The target was the bacterial DNA replication protein DnaC.

Target sequence: MNENLSRTLRELRLGGMAETLEVRLQEASASKLTHLEFLELVLADESLVRGDRKIERGVRRAGFRDVRRLEDFDFAFNRSIDRAKVFELASGHFLRGAKDVLMCGPPGTGKSHLAQAIGHAVIRCGAVVYYRSIFDVVRDFLHDEAMGGEEKVLAKYLKPDLLIIDDMGMKQLPKRSGEYLFEIVMRRHEVRSTMMTTNRPLEDWGKLIGDVPSASAILDRFLQSAEIMKITGRSYRLKNAEKSSKGTKAPPGSTAETKE

Starting nanobody, numbered sequentially along the chain: DVQLVESGGGLVQAGGSLGLSCAASGTTISTYNMGWYRQAPGKQREMVATSLAGGFTAYADSAKGRFTISRDNAKNTVYLQMNSLKPEDTAVYYCNYVRFLGGGRVEEYWGQGTQVTVSS

All structures and outcomes here came from computational prediction, and none was measured in an assay.

In the first trial, introducing Y32F and E108R impaired predicted binding. The binder's Y32, in CDR1, had only grazed target C125, whereas E108, in CDR3, had hydrogen-bonded to target H93 and lain against H93 and R96. The variant could not be placed with confidence. An arginine facing R96 may have been repelled, though the two substitutions were not separated.

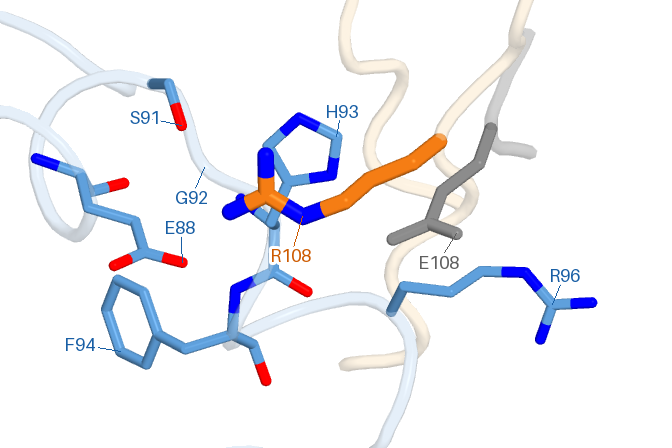
E108R overlaid on the parent's pose near H93 and R96, with the old side chain gray, the new one orange and target residues blue. Only one of the repeated predictions is pictured each time, with dashes for its possible hydrogen bonds; some don't hold up in repeat predictions, and the text doesn't count them.

With F100N and E108D, both in CDR3, predicted affinity held roughly steady. F100 had covered target L95, C125, G126 and A127. Asparagine gave up L95 but hydrogen-bonded to target D161 and the G126 backbone, and its main chain bonded to that of C125. D108 kept the H93 hydrogen bond and formed a salt bridge with R96. Polar contacts apparently compensated for the lost ring, and the starting design remained the parent.

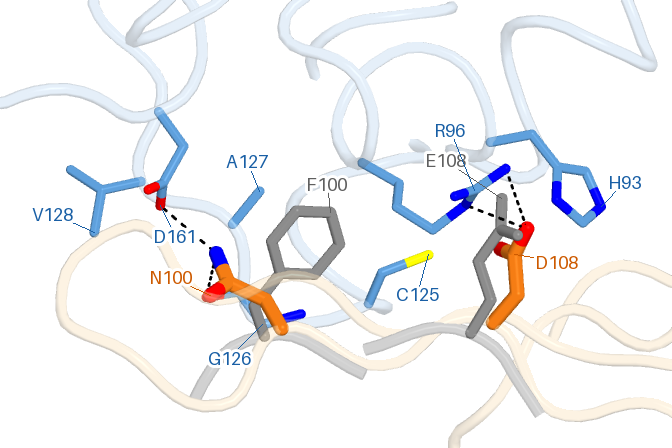
F100N and E108D with target H93, R96, C125, G126 and D161.

Binding after T31Y and V98T was predicted to be reduced. T31, in CDR1, had merely brushed target R124 and C125, while V98, in CDR3, had rested on target G92 and H93. No reliable complex emerged. Either a bulky ring at the rim or a hydroxyl in a nonpolar contact could have been responsible.

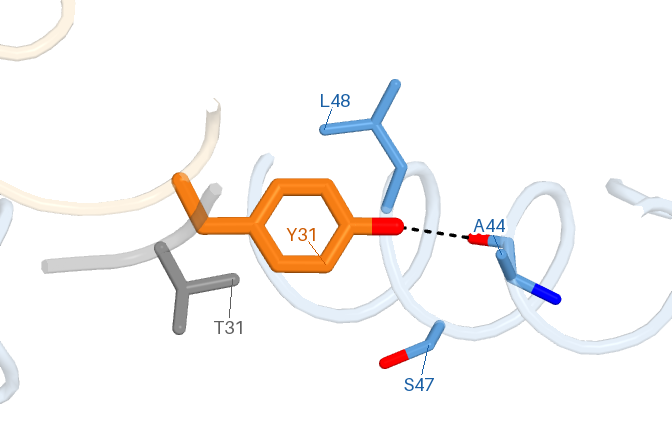
T31Y with target A44, S47 and L48.

Modelled binding after Y59K remained comparable. This CDR2 tyrosine had made no consistent contact, and the lysine scarcely reached target A84. The binder's M47 picked up a contact with target E88, to no evident benefit, and the substitution was not kept.

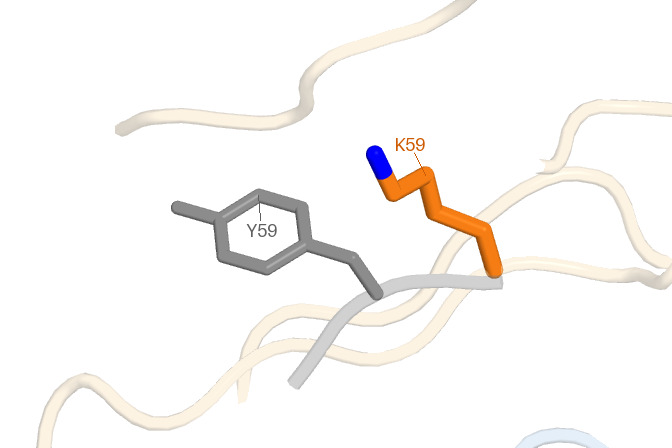
Y59K, with no target residue close enough to be drawn.

Introduced together, G54T and F100R weakened predicted binding. G54, in CDR2, had lightly touched target R124, and F100 had lain across L95 and C125 to A127. The variant had no dependable pose. A branched residue may have fitted the CDR2 loop poorly, or arginine may have been too long and too positive for a site near target R96.

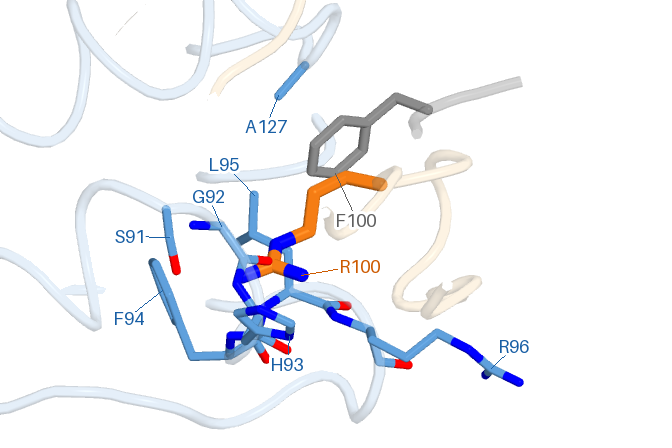
F100R overlaid on the parent's pose near target G92, L95, R96 and A127.

When the binder carried V98I, its predicted affinity rose. Valine had touched target G92 and H93; isoleucine rested on H93, and the binder's N33 gained a contact with target C125. The extra methylene perhaps filled the space beside the histidine more snugly, although the contacts alone did not show why it helped. This design became the parent.

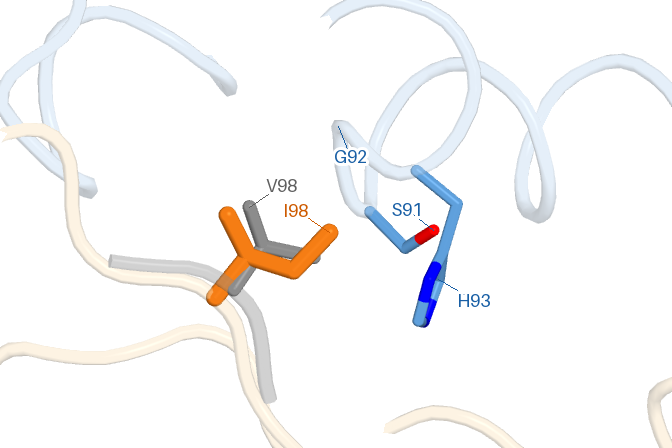
V98I with target S91, G92 and H93.

Binding after T50D and F100N was, by prediction, greatly reduced. T50, in CDR2, had sat against target F87, and F100 had added a main-chain bond with C125 to its earlier packing. The variant found no convincing position on the target. Since N100 had been tolerated in the second trial, suspicion fell on D50, which would have pressed a charge against an aromatic ring.

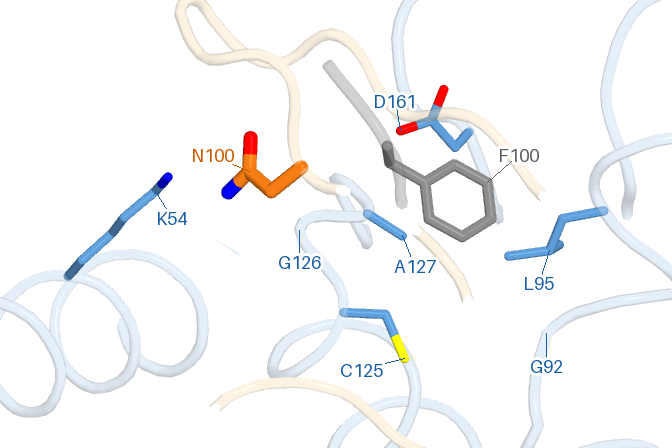
F100N overlaid on the parent's pose near target L95, C125, G126 and D161.

Computed binding after F100I and E108S deteriorated sharply. In the parent, E108 had hydrogen-bonded to target H93 and made a salt bridge with R96, while F100 lay along the loop following C125. No trustworthy pose remained. Serine would have forfeited the charge pairing, and a branched isoleucine may have crowded the loop's backbone, but their shares could not be told apart.

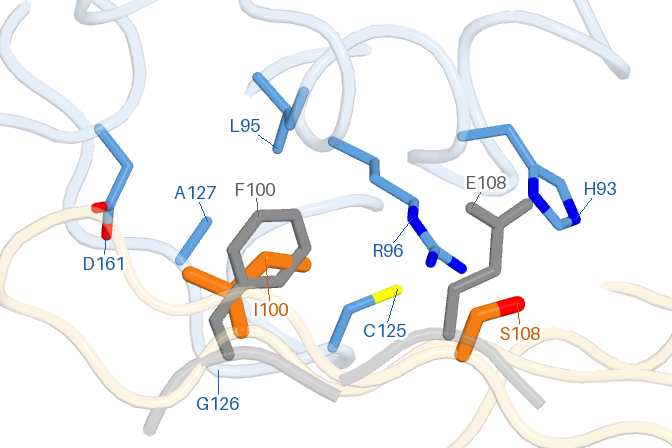
F100I and E108S with target H93, L95, R96, C125 and D161.

On its own, N33I severely impaired predicted binding. This CDR1 asparagine had hydrogen-bonded to the backbone of target A90 and touched C125. With isoleucine, the complex could no longer be modelled confidently. A hydrocarbon side chain cannot donate a hydrogen bond, so it probably left the A90 carbonyl without a partner.

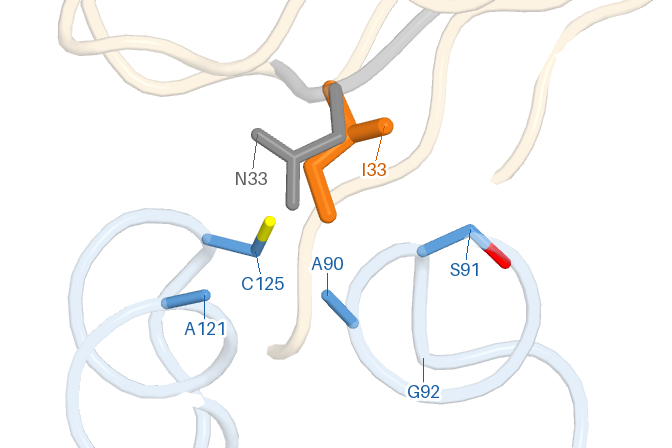
N33I with target A90, S91, A121 and C125.

With L52H, expected affinity fell steeply. L52, in CDR2, had leaned on target F87, as T50 did, and the histidine variant gave no reliable pose. The flat, polar imidazole was presumably a poor replacement for leucine on this hydrophobic patch.

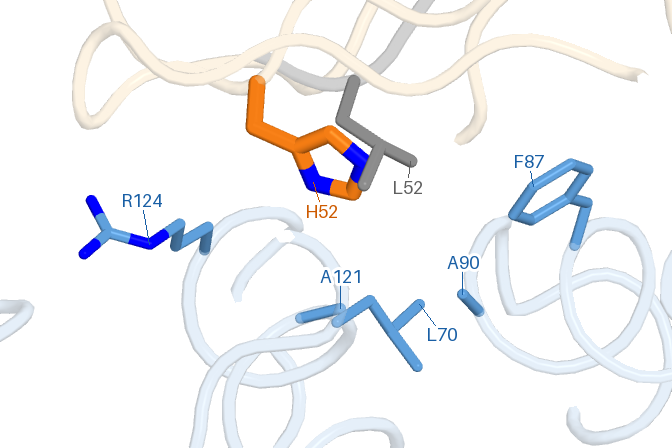
L52H with target L70, F87, A90 and R124.

Binding after N33S was predicted to be much reduced. The parent's hydrogen bond to target A90 and contact with C125 again gave way to an uncertain pose. Serine can donate a hydrogen bond but is shorter than asparagine. Taken with N33I, this suggested that the position needed both the polarity and the reach of the amide.

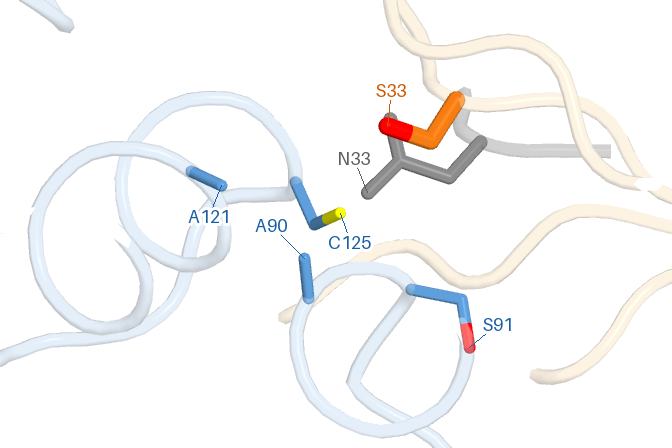
N33S with target A90, S91, A121 and C125.

Modelled binding after G54S and F100S improved. Where G54 had only grazed target R124, S54 met target E71 and hydrogen-bonded to it. S100 left L95 but kept the main-chain bond to C125 and the contacts with G126 and A127, and it added a hydrogen bond to D161. The binder's V106 took up L95 and a backbone bond to R96, and I98 reached C125, while the N33 contact with C125 and the E108 salt bridge were lost. Both small hydroxyls had found acidic partners, so neither could take sole credit. Both were carried forward.

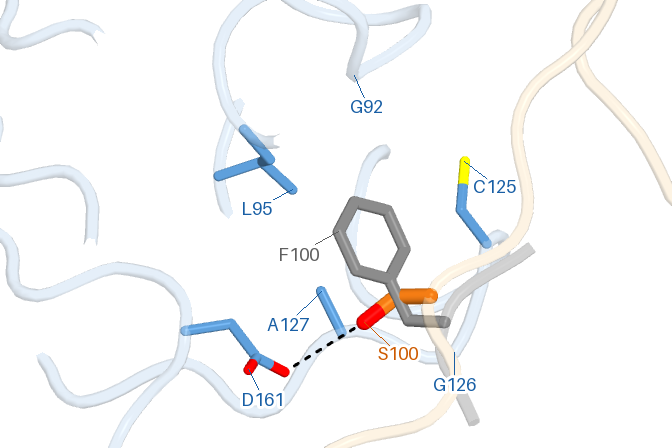
F100S with target L95, C125, G126, A127 and D161.

Placing G104E and V106Q in CDR3 badly impaired predicted binding. The G104 backbone had hydrogen-bonded to target D161, and V106 had lain on L95 and R96. The variant could not be confidently positioned. Glutamate would have brought like charges together near D161, and glutamine would have put a polar group against L95; either might have sufficed.

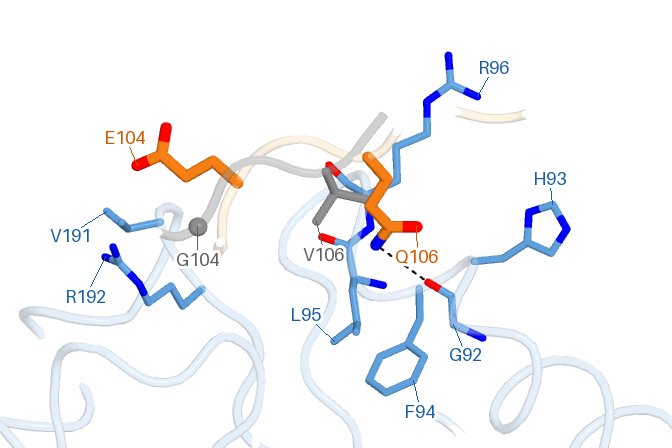
G104E and V106Q with target L95, R96, V191 and R192.

When the binder carried T57I and G103L, computed affinity dropped a long way. L103, in CDR3, retained the glycine's backbone bond to target R192, but I57, in CDR2, lost the threonine's backbone bond to target R83. The binder's N33 lost its A90 bond, M47 left target A84 and E88, and K64 came near the like-charged R83. That side of the interface seemed to have shifted, which cast more suspicion on I57 without proving it responsible.

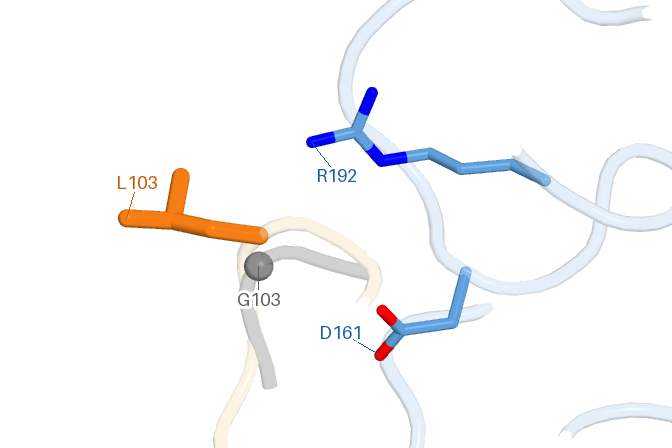
G103L with target D161 and R192.

Binding after G103P and V106I was predicted to be improved. Proline gave up the backbone bond to target R192 and only skimmed V128, D161 and R192. I106 kept the valine's contacts with L95 and R96, including the backbone bond, and extended to D161, while S100 lost its D161 bond and A127 contact. Fuller packing at 106, a stiffer CDR3, or both may have outweighed those losses. The pair joined the parent.

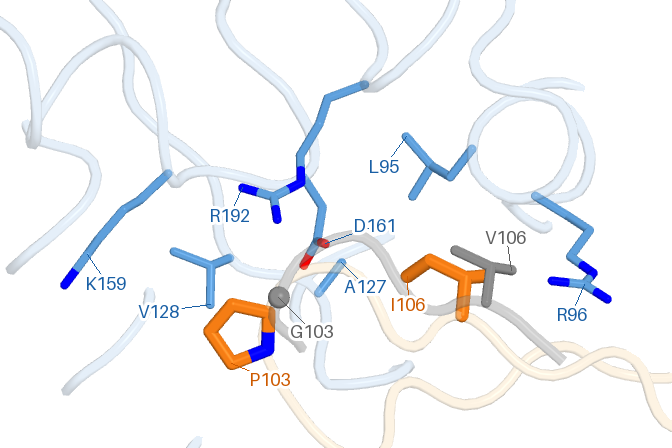
G103P and V106I with target L95, R96, V128, D161 and R192.

Predicted binding after Y32E and T57Y remained about the same. E32 lost the tyrosine's contact with target C125, while Y57 preserved the backbone bond to R83. The binder's Y37 gained a hydrogen bond to target E88, and its R99 bonded to the backbones of R124 and C125, but L52 lost its contact with target L70. The changes apparently balanced, and the parent was retained.

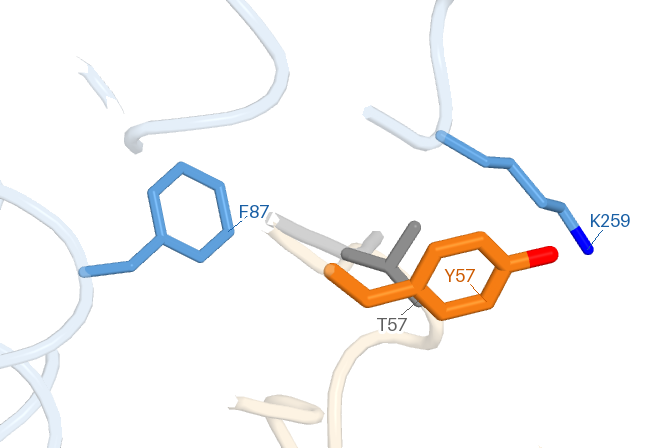
T57Y with target F87 and K259.

The best design therefore carried G54S, V98I, F100S, G103P and V106I. It was predicted to bind far better than the starting nanobody, with a moderately confident interface.

Final sequence: DVQLVESGGGLVQAGGSLGLSCAASGTTISTYNMGWYRQAPGKQREMVATSLASGFTAYADSAKGRFTISRDNAKNTVYLQMNSLKPEDTAVYYCNYIRSLGPGRIEEYWGQGTQVTVSS

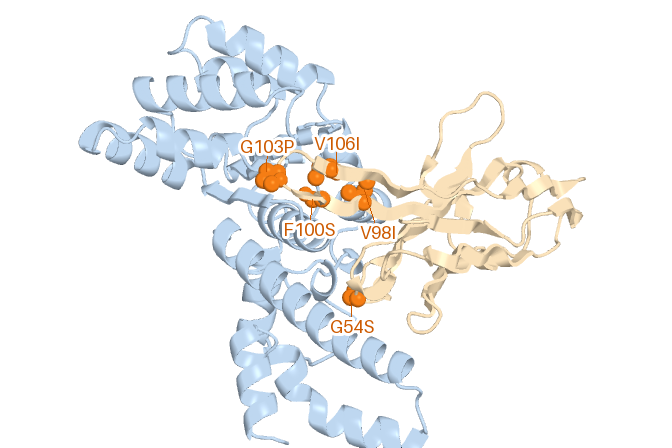
The final complex, with the target pale blue, the binder pale orange and side chains that differ from the start as orange spheres.

The predictions favored a binder that covered target F87 and H93 while hydrogen-bonding to the exposed backbone nearby. F87 was met by the binder's T50, L52, F56 and A58, and H93 by Y37, N96, I98 and W110. The clearest preferences, each from single substitutions, were asparagine at 33 for the backbone of target A90, leucine over histidine at 52, and isoleucine over valine at 98.

Paired substitutions supported the rest less directly. They favored serine at 54 facing target E71, a small polar residue at 100 beside C125 and G126, proline at 103, and isoleucine at 106 on L95 and R96. Better designs also kept glycine at 104 near target D161, an acid at 108 near R96, and the backbone bond from 57 to R83, which threonine and tyrosine both made. Positions 32 and 59 appeared more permissive. The models argued for avoiding charge or added polarity against F87, polar replacements at 98 and 106, an acid beside D161, and arginine near R96.